The binder covered a surface of β-strands and adjoining loops on an EthD domain-containing protein from Dothideomycetidae, including an extended stretch near the target's C-terminus.

Target sequence: MAGLTVLYHKGTTLDMDHYLKVHIPLVEKLWGPYGMESAKVYKMDDDAAFCAQATLTWGSLDQIKKALAAPATKEIQDDVKKFADKEPIFIFGETLVSTGQEGAKSKI

Starting sequence of the 67-residue minibinder: SLQDQVAALVKAATKPFDVEVLKQGENRFAFILHDDKKGRASLEVLGGKSDAEIFDKIEAFINDEMN

Structure prediction before any mutation:
Amino acid sequence: MAGLTVLYHKGTTLDMDHYLKVHIPLVEKLWGPYGMESAKVYKMDDDAAFCAQATLTWGSLDQIKKALAAPATKEIQDDVKKFADKEPIFIFGETLVSTGQEGAKSKI
Amino acid sequence: SLQDQVAALVKAATKPFDVEVLKQGENRFAFILHDDKKGRASLEVLGGKSDAEIFDKIEAFINDEMN
């Protein structure tokens, strides 16, 4: 298993309706064929170091690498600009430990 | 194994965080701790030259953040 975690810096203006209703379905559509299995989005307190987080679960690290290199990824990255005014951090790797993950969740 | 040792530390921790530990390379690990009840997350990227050094850094981070 592997994970891709997206963290939005404090002070990012987020359109959460677009994120959840447009962006996440787009990500599922375009990265699902590459082996993305689930997406879970957290909204954090405005004063937190990160104001939002997405956790994407994948079958393998190679799948993440292929997805990130795919032409479809440009469409996903371009869509981020429609709902976030700052670039988020992308952290990915092979999953060693994952807790509280019974039912990796795609709900808000 | 490092994985088993880290999983044991997380299981023994007293704070109820969602934890992800991602291996990004041979000596590079990302720790994402999410406290859903407090609406906060922490990110720490740790590295070392041996499994023992990496485990020591992981243990210190987990103890500081989850205990």
């Amino acid at each position: 298993m592997a994970g891709l975690t997206v963290l939005y810096h404090k002070g990012t203006t987020l359109d959460m309706d677009h994120y959840l209703k447009v962006h996440i379905p787009l990500v599922e559509k375009l990265w699902g064929p590459y082996g993305m299995e689930s997406a879970k989005v957290y909204k954090m307190d405005d004063d937190a170091a990160f104001c939002a987080q997405a956790t994407l679960t994948w079958g393998s690290l190679d799948q993440i690498k292929k997805a990130l290199a795919a032409p479809a990824t440009k469409e996903i990255q371009d869509d981020v600009k429609k709902f976030a005014d700052k670039e988020p951090i992308f952290i990915f790797g092979e999953t060693l430990v994952s807790t509280g993950q019974e039912g990796a969740k795609s709900k808000i | 194994s490092l994985q088993d040792q880290v999983a044991a530390l997380v299981k023994a921790a007293t704070k109820p965080f969602d934890v992800e530990v991602l291996k990004q390379g041979e000596n590079r690990f990302a720790f994402i701790l999410h406290d859903d009840k407090k609406g906060r997350a922490s990110l720490e990227v740790l590295g070392g030259k041996s499994d023992a050094e990496i485990f020591d850094k992981i243990e210190a981070f987990i103890n500081d953040e989850m205990n």

In the starting complex, the binder's first strand paired with the target's Glu94 to Thr99. Its first helix lay against the same stretch, while its second and third strands reached toward the target's Tyr42, Asp45 and Phe50. All structures and binding effects described here were computed, not measured, and may be mistaken. Each design was made from, and compared with, the best sequence up to that point, called the parent sequence.

V19S, V21F, K23V and G39Y were evaluated together, and the predicted effect on binding was strongly unfavorable. The binder's Val19, Val21, Lys23 and Gly39 had all formed backbone hydrogen bonds with the target, and Val21 and Lys23 had also rested against its Leu96. The edited binder could not be placed reliably, and no single edit could be blamed.

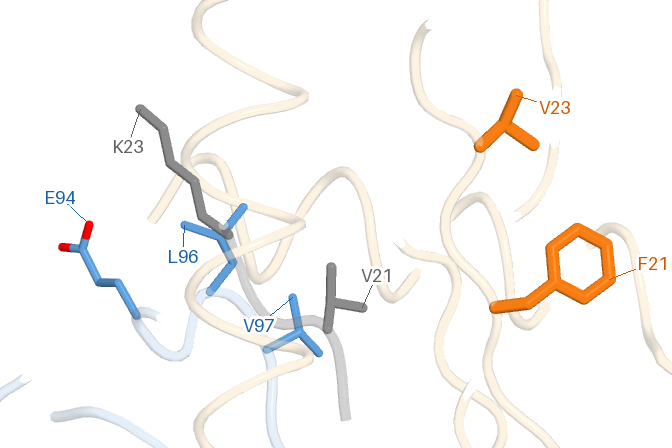
V21F and K23V, laid onto the earlier pose near the target's Glu94, Leu96 and Val97, with old side chains gray, new ones orange and target residues blue. Only one of the repeated predictions is pictured each time, with dashes for its possible hydrogen bonds; a bond that most other predictions lack is treated as absent in the text.

V6Y, V10Y, K23N and D36Y, when placed in the parent sequence, shifted predicted binding sharply for the worse. The binder's Val6 and Val10 had met the target's Val97 and Thr99, Lys23 had lain on Leu96, and Asp36 had only grazed Tyr42. No dependable pose emerged. The bulky tyrosines may have crowded the interface, but their effects were not separated from that of K23N.

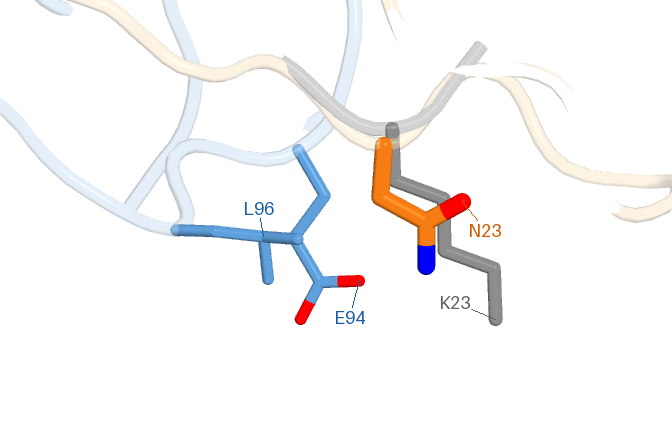
K23N beside the target's Glu94 and Leu96.

A30G lowered the predicted affinity. Ala30, in the binder's second strand, had brushed the target's Ile91, whereas glycine made no lasting contact. The binder's His34 gained a contact with the target's Met44, but Gln24 lost its hydrogen bond to the backbone of the target's Phe92. Glycine favors β-structure poorly and may have loosened the sheet.

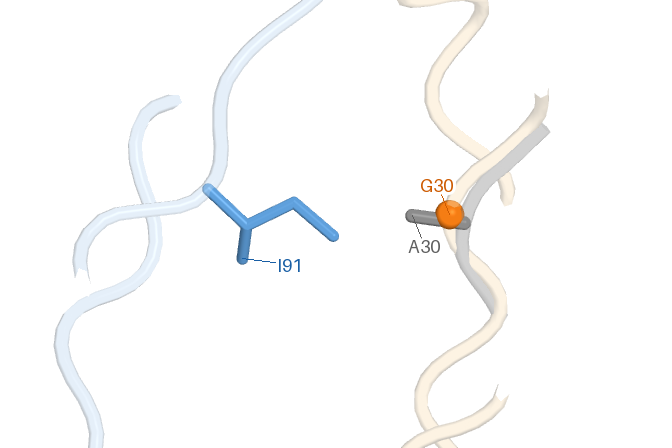
A30G beside the target's Ile91.

With Q24K, computed affinity worsened greatly. Gln24, in the binder's first strand, had hydrogen-bonded to the backbone of the target's Phe92, and with lysine there was no credible pose. Lysine is longer and charged, and probably could not reproduce the geometry of the neutral amide.

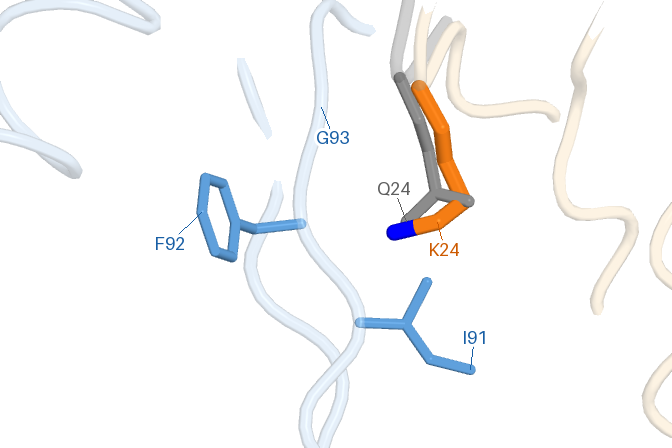
Q24K beside the target's Ile91, Phe92 and Gly93.

V6L was predicted to leave the interface about as strong as before. Val6, on the binder's first helix, had packed against the target's Val97, while leucine touched Leu96 and Val97 only lightly. Either aliphatic residue seemed acceptable, and the parent sequence was kept.

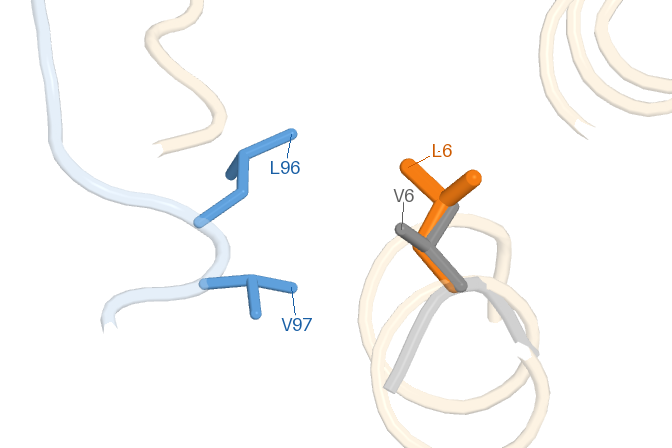
V6L beside the target's Leu96 and Val97.

The prediction for L22T was strongly unfavorable. Leu22, in the binder's first strand, had nestled among the target's Gly3, Ile91, Phe92, Gly93 and Thr95. With threonine, the complex could not be modelled convincingly. Glycines leave room on a sheet's surface, and a short, polar side chain probably could not fill that space as leucine had.

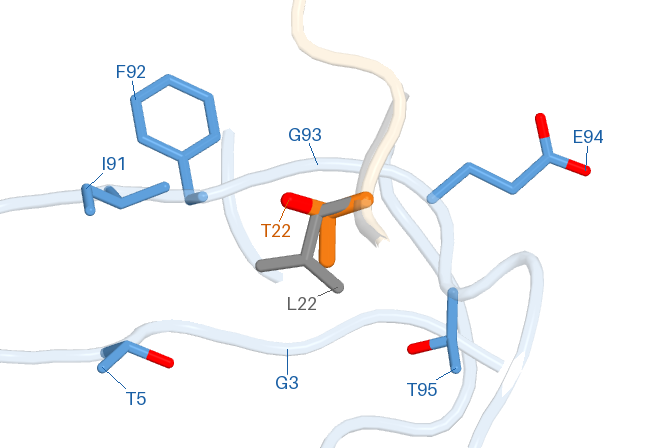
L22T among the target's Gly3, Ile91, Phe92, Gly93 and Thr95.

Placing G47I in the parent sequence shifted predicted binding favorably. Neither glycine nor isoleucine at this third-strand position made a persistent contact with the target, although the binder's His34 gained one with the target's Met44. The contacts did not explain the gain, but a β-branched residue may have steadied the strand. This design became the parent sequence.

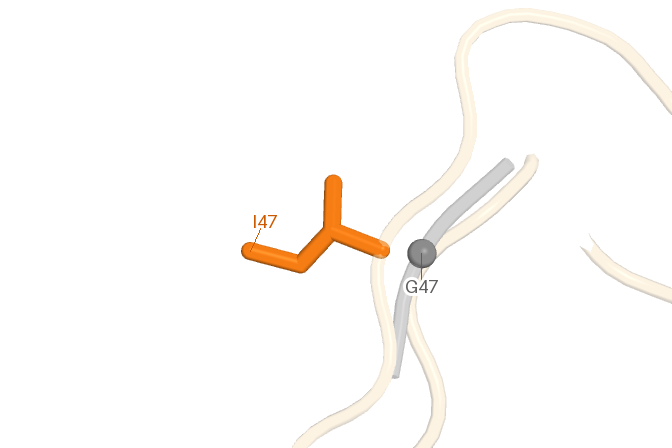
G47I, with no target residue close enough to be drawn.

D18E reduced the expected affinity. In the binder's first strand, both acids formed a salt bridge with the target's Lys40, hydrogen-bonded to Tyr42 and touched Gly100. Farther away, the binder's helix exchanged contacts with the target's Leu96 and Val97 for others with Val97 and Ser98. These changes offered no clear reason for the decline.

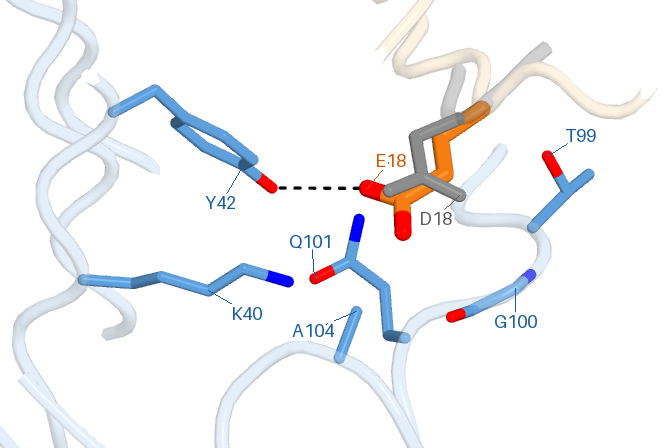
D18E beside the target's Lys40, Tyr42 and Gly100.

For V19N, L22Q, A30M and H34Y together, predicted affinity fell steeply. The edits replaced the binder residues that had paired with the target's Thr99, filled the space by Gly3 and Phe92, grazed Ile91, and leaned on Tyr42 and Met44, respectively. No reliable pose remained. A polar residue at position 22 recalled L22T, though any of the edits could have contributed.

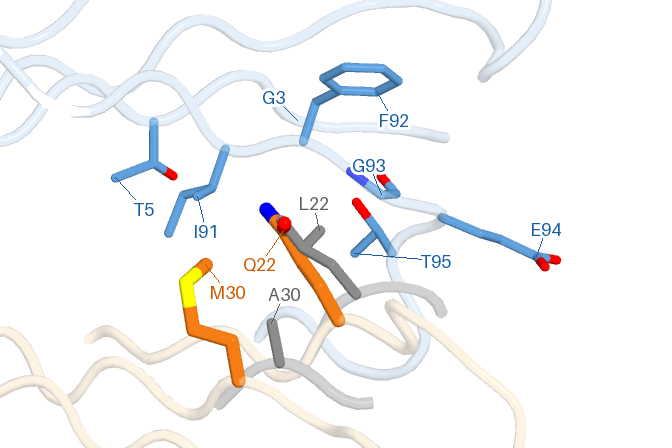
L22Q and A30M near the target's Gly3, Ile91, Phe92 and Thr95.

The model indicated that A41V weakened the interface. Ala41, in the binder's third strand, had just reached the target's Met44, Phe50 and Gln53, whereas valine packed against Leu7, Met44 and Phe50. However, the helix contacts rearranged, and the binder's Asp18 lost its salt bridge to the target's Lys40. More hydrophobic contact at one position did not ensure a better design.

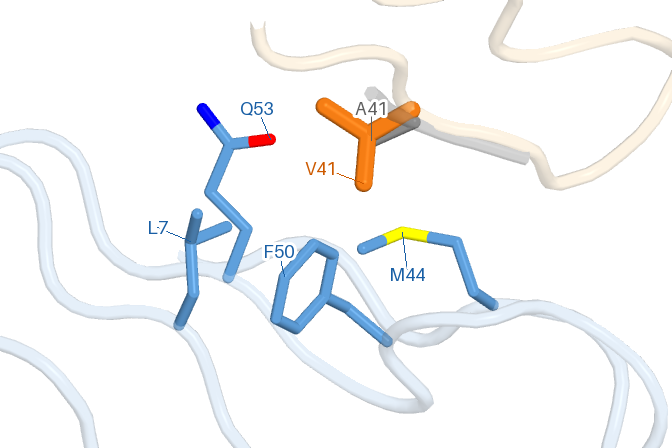
A41V among the target's Leu7, Met44, Phe50 and Gln53.

A41P was evaluated next, and the predicted effect was strongly favorable. The binder settled into a shifted pose, in which proline, unlike the lightly touching alanine, packed on the target's Met44 and formed a backbone hydrogen bond with Asp45. The helix contacts changed and the binder's Asp18 lost its salt bridge here too, so that loss alone was unlikely to explain the A41V result. Proline's ring may have held the backbone in a shape suited to Asp45. This design became the parent sequence.

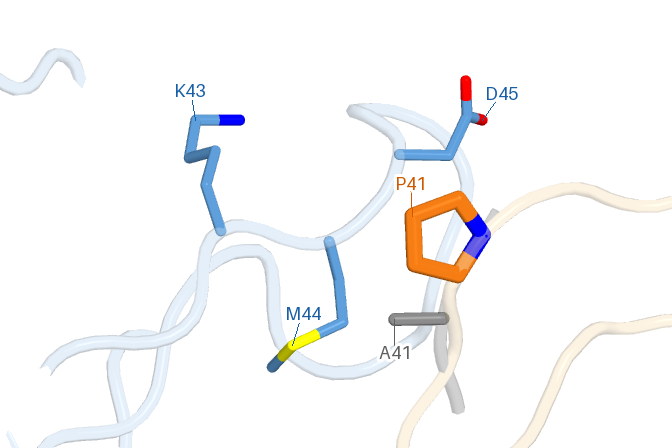
A41P beside the target's Lys43, Met44 and Asp45, with the old binder laid onto the new pose.

Q24I, introduced into this parent sequence, moved predicted binding far in the unfavorable direction. Isoleucine could not replace the glutamine's hydrogen bond to the target's Phe92 and only skimmed Ile91, Phe92 and Gly93. The pose shifted, and the binder's Glu20 lost its hydrogen bond to the target's Thr5. Taken with Q24K, this suggested that the site needed glutamine's particular reach and hydrogen bonding.

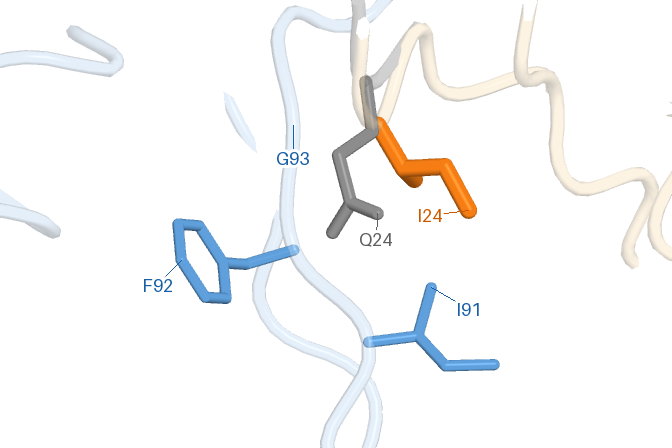
Q24I beside the target's Ile91, Phe92 and Gly93.

Q3L, P16V, E20H and V45F together kept the predicted affinity roughly unchanged. The binder's Leu3 retained a contact with the target's Val97 but gave up a hydrogen bond to Ser98, and position 16 stayed clear of the target. His20 bonded to Ser98 where glutamate had bonded to Thr5, and Phe45 extended valine's contact with Phe50 to Leu7 and Ile91. Gains and losses may have cancelled, and the edits were not kept.

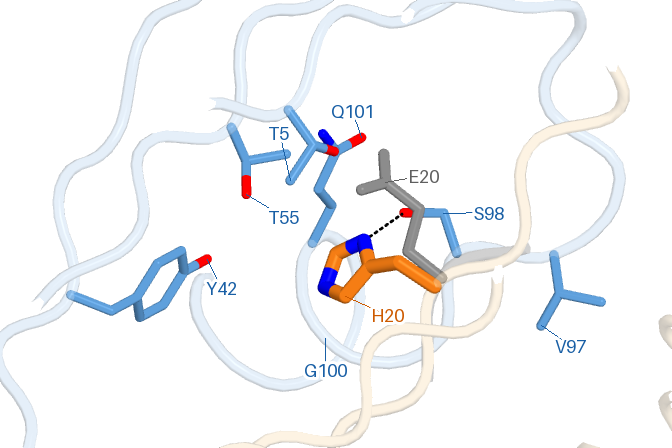
E20H near the target's Thr5, Val97 and Ser98.

With Q3L, D18R, E20Q and S42T, computed affinity improved. The binder's Leu3 again kept only the contact with the target's Val97. Arg18 hydrogen-bonded to the target's Tyr42 and lay along Tyr42, Gly100 and Gln101, where aspartate had met only Gly100. Gln20 gave up the hydrogen bond to the target's Thr5, and Thr42, like serine, grazed its Met44 and Ala48.

Elsewhere, the binder's Phe17 paired with the backbone of the target's Gln101 and Leu33 reached Met44 and Glu102, although Arg40 lost a salt bridge to Asp45. A more extensive hold on the target's C-terminal loop may have helped, but no edit was isolated. All four entered the parent sequence.

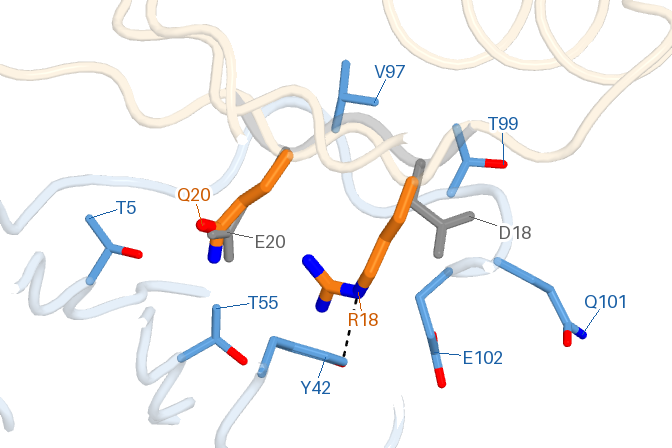
D18R and E20Q near the target's Thr5, Tyr42, Val97 and Gln101.

P41E was predicted to weaken the interface. Proline had by now packed against the target's Met44, Lys105 and Ser106. Glutamate kept the backbone bond to Asp45, and the binder's Arg40 gained a salt bridge to the target's Asp47, but of proline's packing partners only Lys105 remained. The bond to Asp45 therefore did not require proline, whose advantage probably lay also in its compact, nonpolar ring.

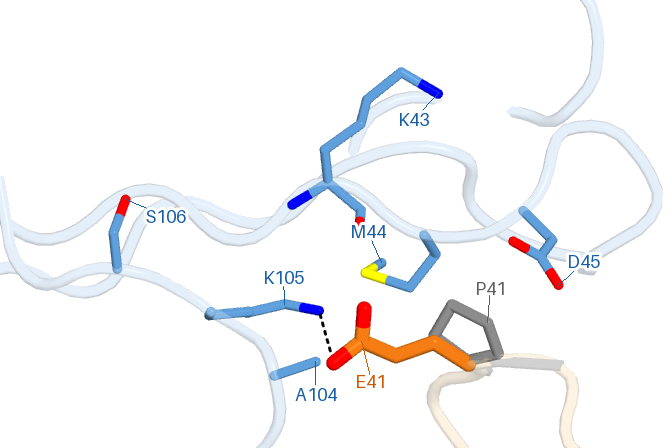
P41E beside the target's Met44, Asp45, Lys105 and Ser106.

The prediction for A7G was neutral. Both alanine and glycine, in the binder's first helix, made only marginal contact with the target's Thr99. The methyl group seemed to contribute little, and the parent sequence was retained.

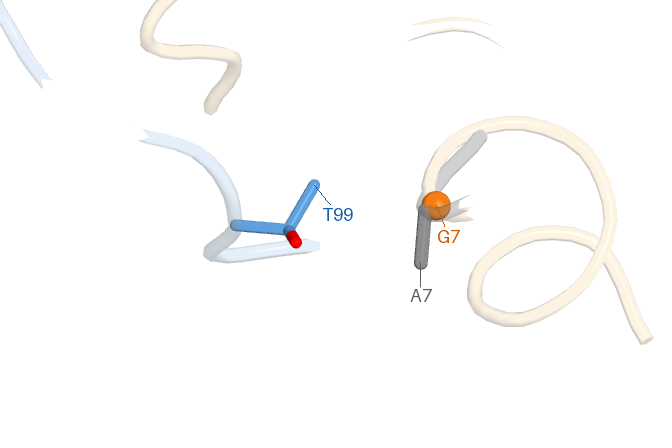
A7G beside the target's Thr99.

Q20P, when placed in the parent sequence, greatly diminished predicted binding. Glutamine had lightly touched the target's Thr5, Gln53, Thr55 and Val97, and proline reached only Val97. The binder's neighboring Val19 lost its backbone pairing with the target's Thr99, and Leu33 lost contact with Glu102 and Ser106. Proline lacks an amide hydrogen and probably distorted the pairing strand, at a position where glutamate, histidine and glutamine had all been accommodated.

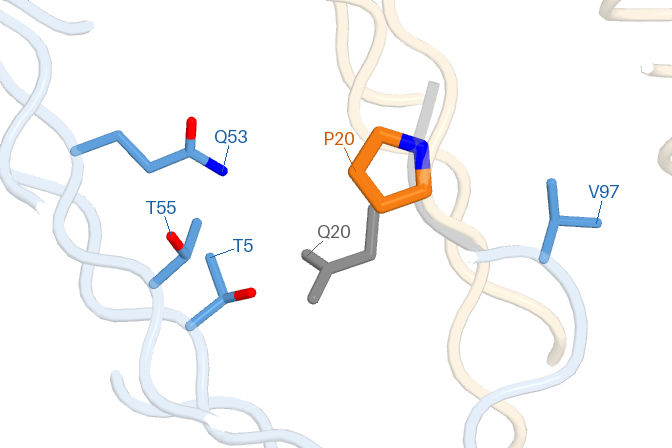
Q20P near the target's Thr5, Gln53, Thr55 and Val97.

V21A lowered the expected affinity severely. The binder's Val21 had both paired with the backbone of the target's Leu96 and Val97 and packed against them, and alanine yielded no trustworthy pose. Alanine can form the same backbone bonds, so valine's hydrophobic bulk and preference for β-strands probably mattered.

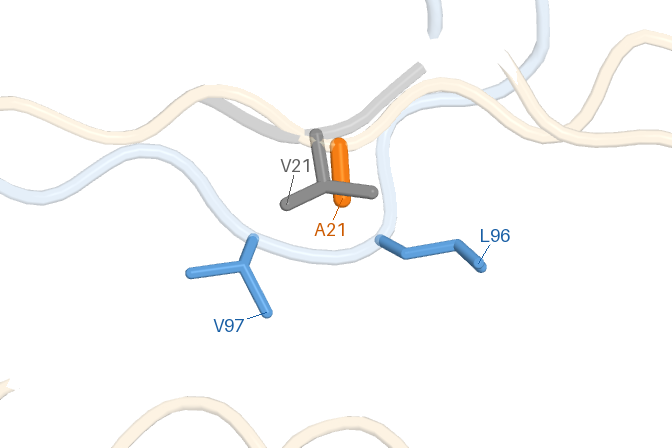
V21A beside the target's Leu96 and Val97.

With T42F, predicted affinity was maintained. Threonine, in the binder's third strand, had scarcely met the target's Met44 and Ala48. Phenylalanine lay against Asp45, Asp47 and Ala48, and the binder's Arg40 gained salt bridges to both aspartates. An aromatic ring may have had little to gain on this acidic loop, and the edit was not kept.

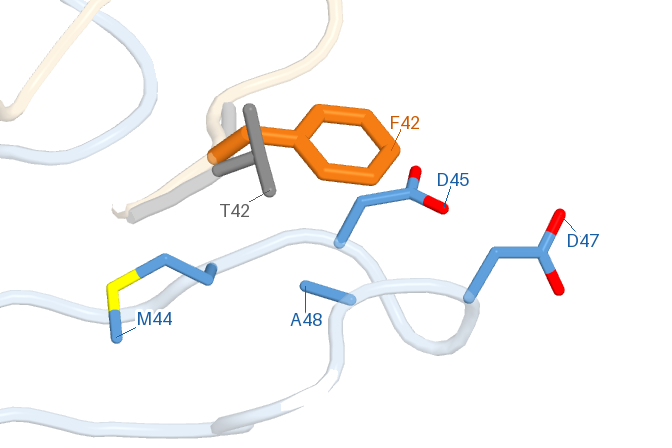
T42F beside the target's Met44, Asp45, Asp47 and Ala48.

The best design carried Q3L, D18R, E20Q, A41P, S42T and G47I. It was predicted to bind far better than the starting design, and its interface was modelled with confidence.

Final sequence: SLLDQVAALVKAATKPFRVQVLKQGENRFAFILHDDKKGRPTLEVLIGKSDAEIFDKIEAFINDEMN

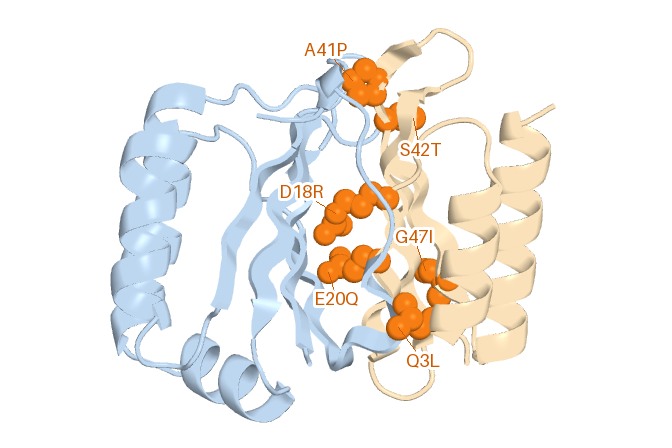
The whole final complex, with the target pale blue, the binder pale orange and side chains that differ from the start shown as orange spheres.

The predictions favored, above all, a regular binder strand paired with the target's Glu94 to Thr99 and continuing to Gln101. On that strand they favored a β-branched hydrophobic residue, Val21, against the target's Leu96 and Val97, a larger aliphatic one, Leu22, over its Gly3 and Phe92, and an amide, Gln24, reaching the Phe92 backbone. A second anchor came from the binder's Pro41, set against the target's Met44, Asp45, Lys105 and Ser106. Isoleucine at binder position 47 was favored without touching the target, while Arg18, beside the target's Tyr42, was supported only as part of a group of edits.

The predictions disfavored shrinking the binder's Val21, making Leu22 smaller and polar, replacing Gln24 with lysine or isoleucine, and putting proline at position 20 or glycine at position 30. They also disfavored glutamate at position 18, and valine or glutamate at position 41. Binder positions 6, 7 and 42 tolerated the single edits tried, and added contacts alone did not reliably improve predicted binding.